User: This site puts oily residues right beside charged ones, so a binder has to bury greasy side chains without leaving lysines, arginines or a glutamate unanswered. The target is an ATP-binding protein from Scleractinia, the stony corals, and the binder is a 64-residue minibinder. How does the starting design meet that problem?
Target sequence: MRKGQKYMAQEDGRVYFYFEKLGFPSGTFRQVLSKYVNGLLNTKGGMLVFGVEPRSRKIIGCDIKTRLHEDLFRLEFDNEVRTTRPTVSPSLCRFVVTRLEDFPGLSILEIKIGAGPIGEMFMNHAEQVFVVRRRQLFGPLIPQEIKDLVIAKYREEITSTCNLLSPVPKEKESQDPQVE
Starting binder sequence: MSELTDRFAALSEADQDRFLRGAEEGNAKRIARALGLPPLSDESEAALILYAKFLHQRAEMRRQ

Folding the sequences together gives this model.
Amino acid sequence: MRKGQKYMAQEDGRVYFYFEKLGFPSGTFRQVLSKYVNGLLNTKGGMLVFGVEPRSRKIIGCDIKTRLHEDLFRLEFDNEVRTTRPTVSPSLCRFVVTRLEDFPGLSILEIKIGAGPIGEMFMNHAEQVFVVRRRQLFGPLIPQEIKDLVIAKYREEITSTCNLLSPVPKEKESQDPQVE
Amino acid sequence: MSELTDRFAALSEADQDRFLRGAEEGNAKRIARALGLPPLSDESEAALILYAKFLHQRAEMRRQ
Repeated sequence: MRKGQKYMAQEDGRVYFYFEKLGFPSGTFRQVLSKYVNGLLNTKGGMLVFGVEPRSRKIIGCDIKTRLHEDLFRLEFDNEVRTTRPTVSPSLCRFVVTRLEDFPGLSILEIKIGAGPIGEMFMNHAEQVFVVRRRQLFGPLIPQEIKDLVIAKYREEITSTCNLLSPVPKEKESQDPQVE
Repeated sequence: MSELTDRFAALSEADQDRFLRGAEEGNAKRIARALGLPPLSDESEAALILYAKFLHQRAEMRRQ
């Protein structure tokens, strides 16, 4: 990765949130984590990318020079995951720092959050619930919205089960010419 | 469903816990009836279990 290049998102349709700056580990960074990690866990997962300008997708870089500095941000991320309830599977979480080739004092931080199980609804340490809809973060949800989310998650579980059990529609394939 | 979740939330913590433990054993509909809740469909059973888990988890966090 080089400064000024466009950040290349993965091709899997994943949701990406871009942040130009990290902020302080126990300040702005923590505030971003408490909302976005929760929202991604409660929906379809996604990526948080720090050091990228959100509109242009250009790589700017974050000031992560040393392993000690990196460890401060990693500790804050680990604390967010550890205080989330119900317990988050470690397999859902990745924290990756990549140094820029042309500016070794600058890095990109990528945080990958998997979708939580459909039958779970996650709270951050402040007992808040966030969700991601149409690539936007919403929350914290009020009590009625939490009840509405319960119904939506159940309907999503039924839809996922039906899709997994449904064969490829033969009607669409039967529209194609076939040799008997 | 709004009425069902409101009635469940009004149950004592002990009765909410009884429902959740019964649900873990596959007895959600029977326990809900015993607690005086409306009859559960398959849809309302799944939703109520998720809501019960949420309320239980929140209560545990507050005991910290």

Reply: It relies mostly on two helices. In helix 4, the binder's L50, Y51, F54 and M61 supply greasy or aromatic surface. L50 sits against the target's E120, V150 and K153, Y51 against K147 and V150, and F54 in an oily cluster of M121, M123, V129 and I146. Q57 lies by R85, P86 and M123, while R58 and R62 reach the target's E127, R62 through a salt bridge. In helix 1, D6 pairs with the target's K147 and T5 rests on the same lysine. M1 touches I151, and both E43 and A46 meet Y154. Structures and outcomes here are all computed, not measured, so real binding may differ.

User: Start with two mutations together, D42M in the loop before helix 4 and R58K within that helix. Do they strengthen how the binder holds onto the target?

Reply: No, binding is predicted to get much weaker, so the parent sequence stays as it is. D42 has only a faint contact with the target's Y154, whereas R58 lies against M123 and E127. For the variant, the model finds no pose it can trust, so the new contacts can't be read. Lysine keeps arginine's positive charge, so charge alone doesn't account for the loss, and the pair can't be separated.

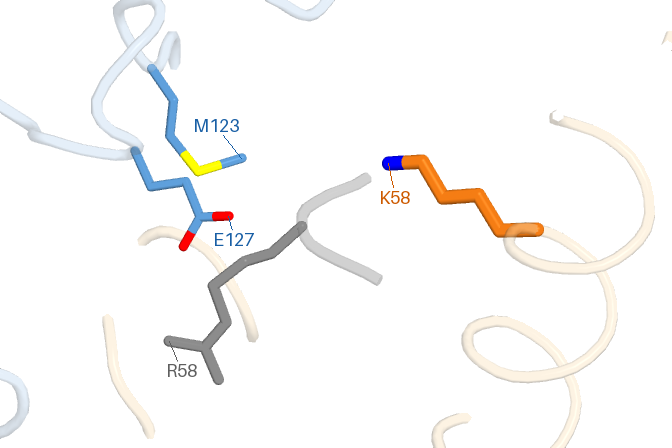
R58K beside the target's M123 and E127, laid onto the parent's pose, with the old side chain gray, the new one orange and the target's residues blue. These views use one predicted model apiece and draw its polar contacts as dashes; the text counts only contacts that most of the models share.

User: Next, A47G and R62Q, both in helix 4. Is the binding affinity left intact?

Reply: No, predicted affinity drops, and neither mutation is kept. At 47, the slight contact with the target's V150 and Y154 looks the same with glycine as with alanine. At 62, arginine's salt bridge with E127 gives way to a hydrogen bond from glutamine. Losing the opposite charge may be part of the cost, though the two mutations came together and A47G could contribute too.

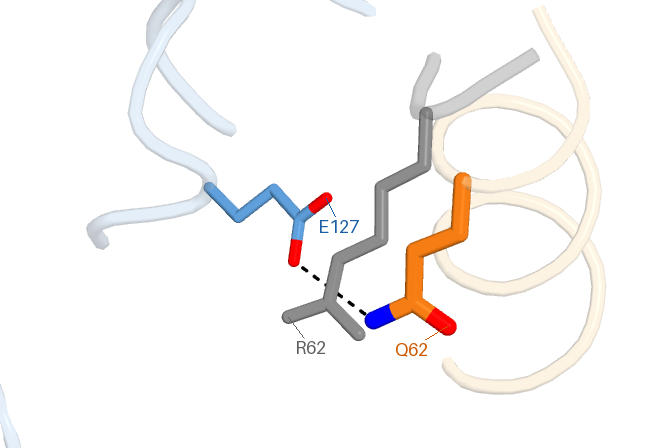
R62Q beside the target's E127.

User: What about Y51Q, a single mutation in the middle of helix 4? Does it make this a better binder?

Reply: No, a much worse one, according to the predictions, and Y51 remains. In the parent sequence, Y51 lies across the target's K147 and V150. With Q51, the model no longer settles on a dependable pose. Glutamine is polar and lacks the aromatic ring, so it is probably a poorer partner for V150 and for the long carbon chain of K147.

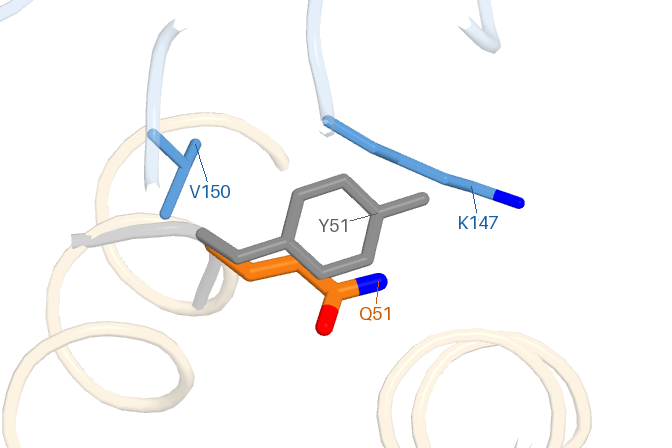
Y51Q beside the target's K147 and V150, laid onto the parent's pose.

User: Now E43H, in the loop just ahead of helix 4. Where does the variant stand relative to the parent sequence in binding the target?

Reply: Ahead of it, in the predictions, so H43 becomes part of the parent sequence. E43 contacts the target's Y154 and also hydrogen-bonds to it through its own backbone. H43 keeps the contact but loses that hydrogen bond. The listed contacts therefore don't explain the gain.

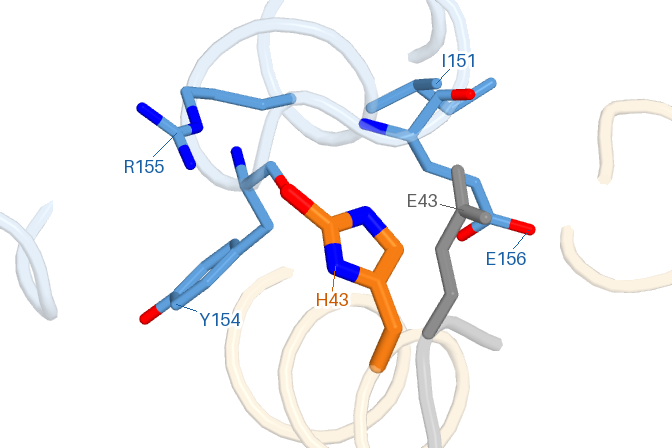
E43H near the target's I151, Y154, R155 and E156.

User: Take S2M at the start of helix 1 with A46P near the start of helix 4. How would you characterise the binding outcome?

Reply: Improved binding, as modelled, and both mutations are carried forward. S2 has only a marginal contact with the target's Q144, while M2 lies firmly against it. At 46, alanine and proline both touch Y154. Methionine's longer side chain plausibly helps at position 2, but this pair alone can't show how the credit divides.

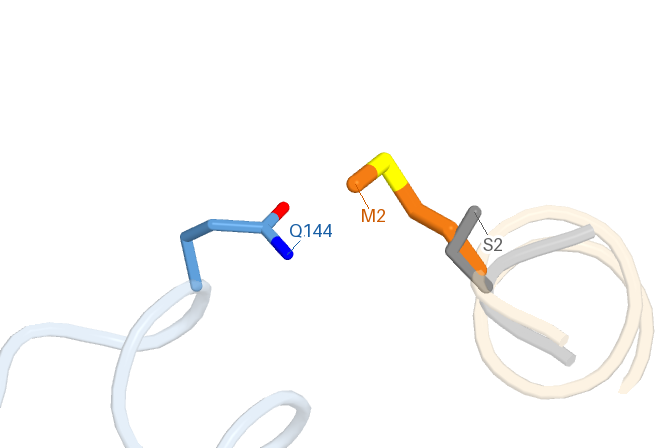
S2M beside the target's Q144.

User: L50F puts an aromatic ring in place of a leucine in helix 4. Should this variant be considered a downgrade from the parent sequence?

Reply: Yes, a large one by prediction, so L50 is retained. L50 touches the target's E120, M121, V150, K153 and Y154. F50 keeps most of those contacts and adds G119, but gives up Y154. Meanwhile the backbones of D42 and H43 gain hydrogen bonds to Y154. On contacts alone this looks like a fair trade, so they don't explain the size of the loss. Phenylalanine's extra bulk may simply suit the spot less well.

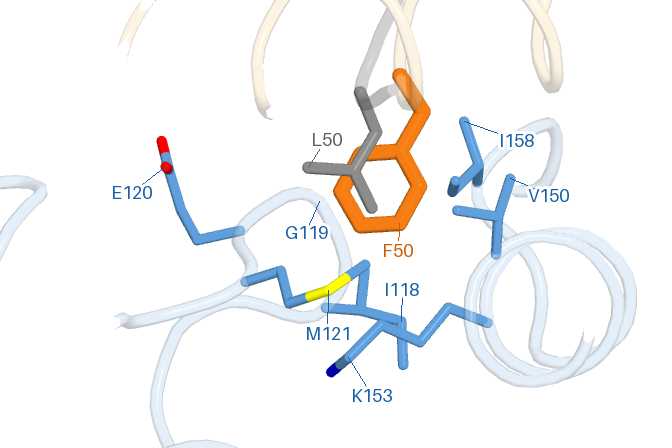
L50F among the target's G119, E120, M121, V150 and K153.

User: Suppose L50 becomes tyrosine instead, alongside R62N further down the helix. Do L50Y and R62N strengthen the binder's hold?

Reply: No, the hold is expected to be much weaker, and the parent sequence is unchanged. L50 still has its broad contact around V150 and Y154, and R62 its salt bridge with the target's E127. The variant yields no pose reliable enough to show what replaces them. Asparagine can't supply arginine's positive charge opposite E127, which may hurt, but the tyrosine could be just as responsible.

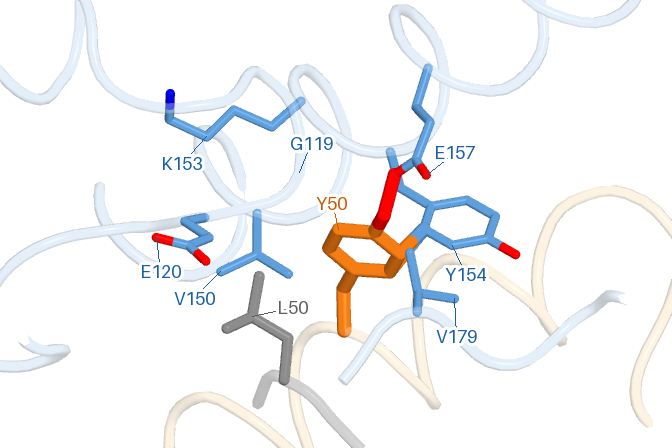
L50Y near the target's E120, V150, K153 and Y154.

User: P46M swaps the proline near the start of helix 4 for a long, flexible side chain. Is affinity left intact?

Reply: No, it drops sharply in the predictions, and P46 stays. Both P46 and M46 touch the target's Y154, so the direct contact survives. The losses lie elsewhere: M2 no longer rests on Q144, and R58 no longer reaches E127. Those missing contacts fit a weaker interface, but why a mutation at 46 should disturb them isn't clear.

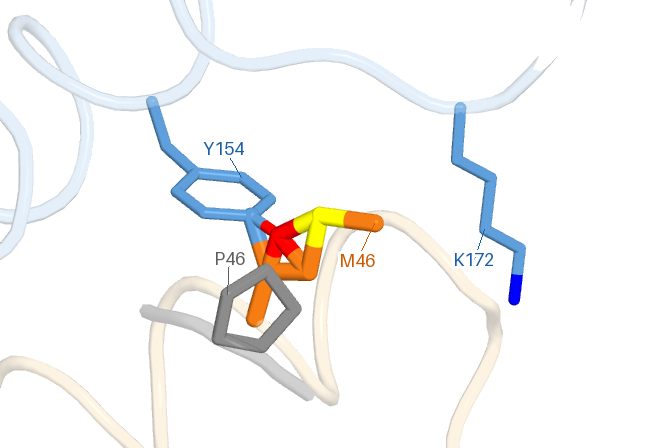
P46M beside the target's Y154 and K172.

User: Q57F replaces a polar side chain in helix 4 with an aromatic one. Does it make a better binder?

Reply: No, a far worse one by prediction, and it isn't adopted. Q57 lies against the target's R85 and M123. No trustworthy pose emerges for F57, so its contacts are unknown. Phenylalanine is bulkier and can't hydrogen-bond through its side chain, which may suit a place beside a charged arginine poorly.

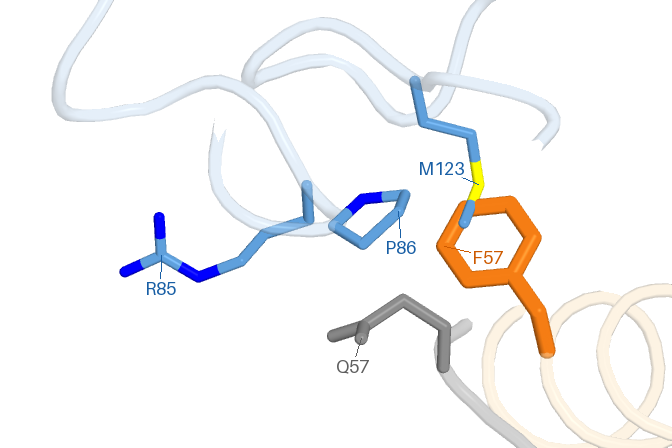
Q57F near the target's R85, P86 and M123, laid onto the parent's pose.

User: M61I, near the end of helix 4, trades one greasy side chain for another. Where does this variant stand against the parent sequence?

Reply: Far behind it, in the predictions, so M61 is kept. Both M61 and I61 touch the target's R85, M123 and E127. What disappears is the neighbouring contact from Q57 to R85 and M123. Isoleucine is shorter and branched, so a difference in shape may matter here even though the greasy character is preserved.

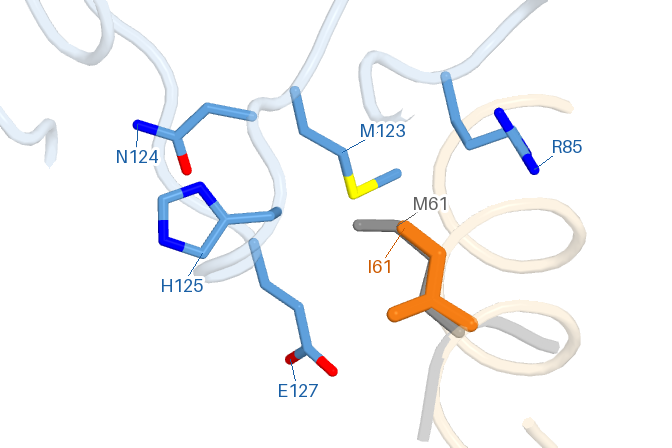
M61I among the target's R85, M123, N124, H125 and E127.

User: Back to position 50, this time with L50G, which removes the side chain altogether. How would you characterise the outcome?

Reply: Severely impaired binding, as computed, and the parent sequence keeps its leucine. L50 makes wide contact with the target's E120, M121, V150, K153 and Y154. G50 retains only a trace of contact with V150 and Y154. With no side chain, glycine leaves little to cover this greasy patch, the likeliest reason for the loss.

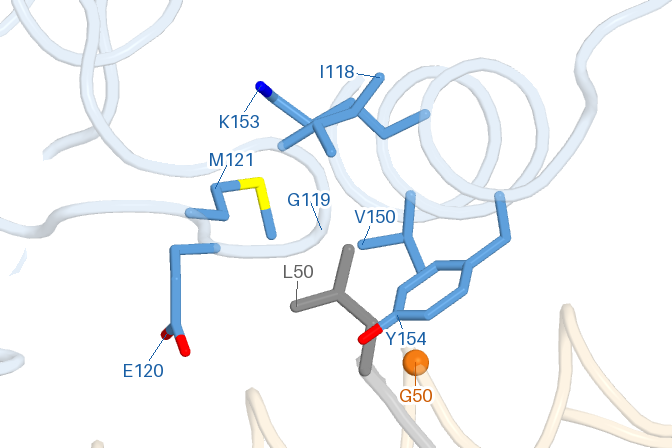
L50G near the target's E120, M121, V150, K153 and Y154.

User: Consider P46A and A47L, neighbours in helix 4. Is this variant a downgrade?

Reply: Yes, a large predicted one, and neither mutation is retained. P46 touches the target's Y154, and A47 touches V150 and Y154. The model gives no dependable pose for the variant. Leucine is much larger than alanine and may crowd position 47, but the change at 46 happens at the same time, so the cause stays open.

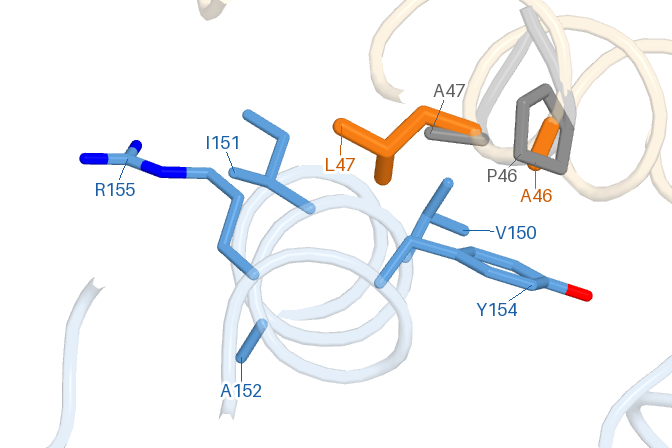
P46A and A47L near the target's V150, I151 and Y154, laid onto the parent's pose.

User: Then A47P with Q57R, both in helix 4. Do they strengthen binding?

Reply: No, they are predicted to weaken it greatly, and the parent sequence carries on without them. A47 contacts the target's V150 and Y154, and Q57 contacts R85 and M123. Once more the modelled pose is too uncertain to interpret. Arginine at 57 would bring a positive charge towards the target's own R85, a plausible source of repulsion, but A47P may matter as much.

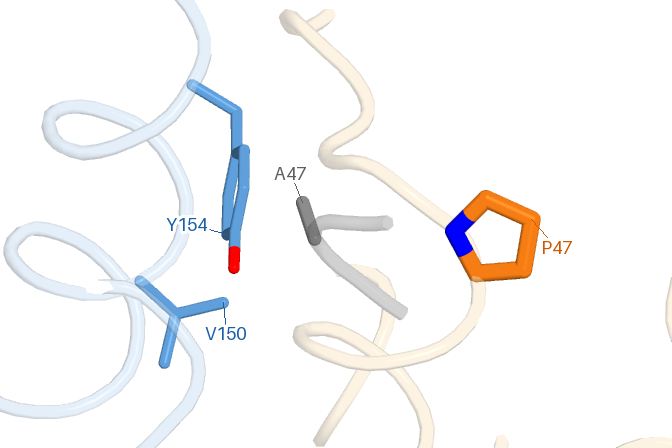
A47P near the target's V150 and Y154, laid onto the parent's pose.

User: P46A again, now paired with Q57N. Is affinity intact this time?

Reply: No, predicted affinity drops, so P46 and Q57 both stay. A46 still touches the target's Y154. N57 loses R85 and keeps only weak contact with P86 and M123, as might be expected of a shorter side chain. Elsewhere, H43 gains Y154 and M61 gains H125, while A47 loses Y154 and F54 loses V129. The two mutations can't be told apart.

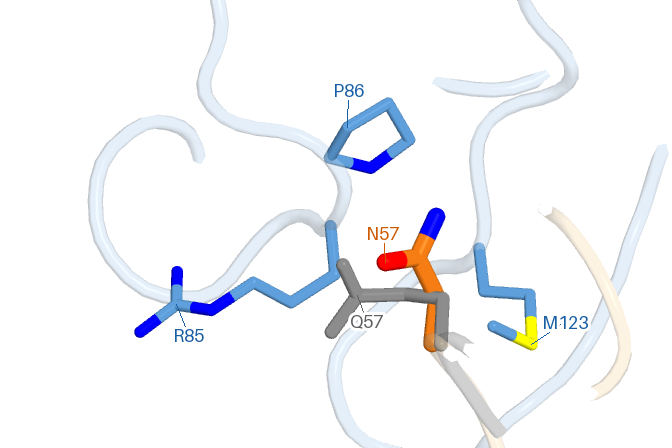
Q57N near the target's R85, P86 and M123.

User: In helix 1, T5L replaces a small polar residue with a greasy one. Does it make a better binder?

Reply: Yes, by prediction it does, and L5 enters the parent sequence. T5 touches only the target's K147. L5 keeps that contact and adds V150 and I151, while M2 also gains I151. Leucine's larger, oily side chain probably suits these two greasy residues better than threonine does.

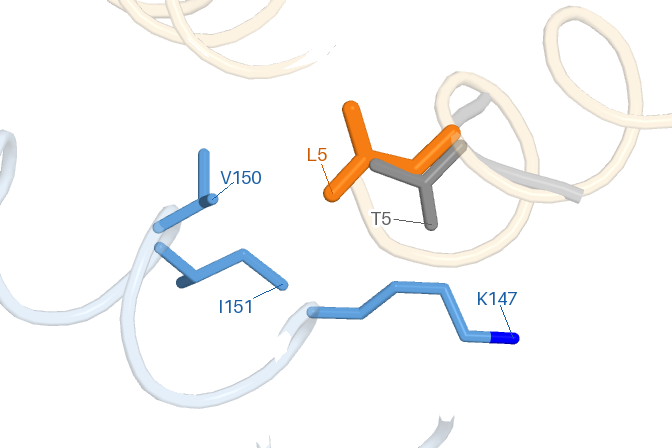
T5L beside the target's K147, V150 and I151.

User: D6Q, one position along, removes a negative charge. Where does the variant stand relative to the parent sequence?

Reply: Level with it, in the predictions, so the parent sequence simply keeps D6. D6 forms a salt bridge with the target's K147. Q6 has no charge to offer but still rests against that lysine. The salt bridge therefore seems to add little here that plain contact can't replace.

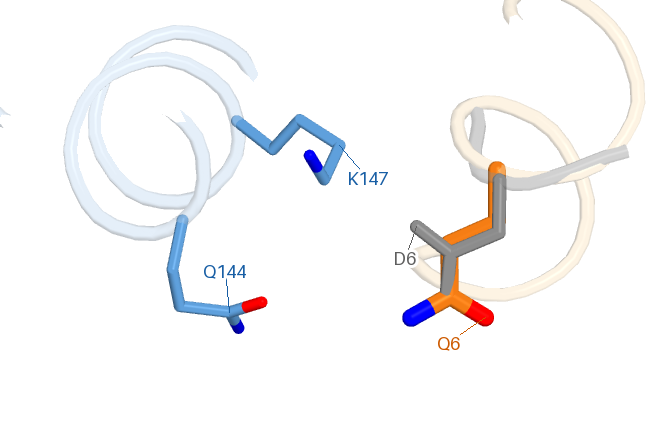
D6Q beside the target's Q144 and K147.

User: H43F and F54D, then, one in the loop and one in helix 4. How would you characterise their binding outcome?

Reply: Strongly impaired binding, as modelled, and neither mutation is taken up. H43 now touches the target's I158, and F54 sits among M121, M123, V129 and I146. The variant has no pose firm enough to interpret. Aspartate would place a charge in that oily cluster, a likely problem, though H43F isn't tested separately.

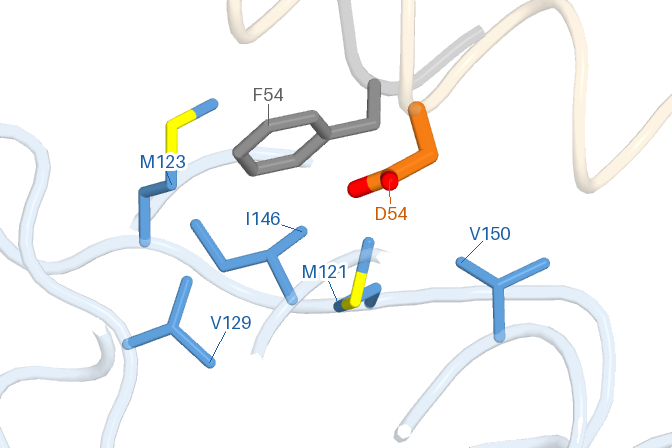
F54D among the target's M121, M123, V129 and I146, laid onto the parent's pose.

User: Which sequence is the overall best, and what does this target want from a binder?

Reply: The best is the parent sequence as it now stands, with S2M, T5L, E43H and A46P. It is predicted to bind far better than the starting design.
Final binder sequence: MMELLDRFAALSEADQDRFLRGAEEGNAKRIARALGLPPLSDHSEPALILYAKFLHQRAEMRRQ

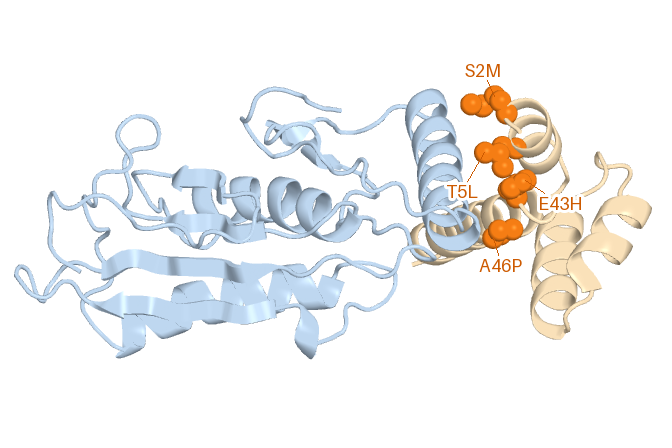
The whole final complex, with the target pale blue, the binder pale orange and the side chains that differ from the start shown as orange spheres.

User: And the lessons, position by position?

Reply: The predictions favor a greasy face on helix 4. Position 50 wants leucine: phenylalanine and glycine each fail alone, and tyrosine fails in a pair. Position 51 favors tyrosine over glutamine against K147 and V150, and 61 favors methionine over isoleucine. F54 suits its oily cluster, though aspartate was tried only alongside H43F.

Around the charged residues, Q57 is best left alone near R85. Phenylalanine fails there by itself, while arginine and asparagine fail in pairs. R62 opposite E127 probably benefits from its positive charge, but both replacements came with other mutations. The same doubt covers R58K, and also A47, where glycine, leucine and proline were each tried only in company.

In helix 1, leucine at 5 is a clear predicted gain against V150 and I151. Methionine at 2 arrived with A46P, so its share is uncertain. Proline at 46 is favored over methionine, while the case against alanine rests on paired changes. Histidine at 43 beats glutamate for reasons the contacts don't show, and at 6 aspartate and glutamine are about equal.

So the predictions favor filling the greasy patches with side chains of the right size, keeping positive charge near E127, and avoiding polar or missing side chains where V150 needs cover. They also warn that keeping a contact doesn't guarantee keeping the predicted affinity, as M61I and P46M both show.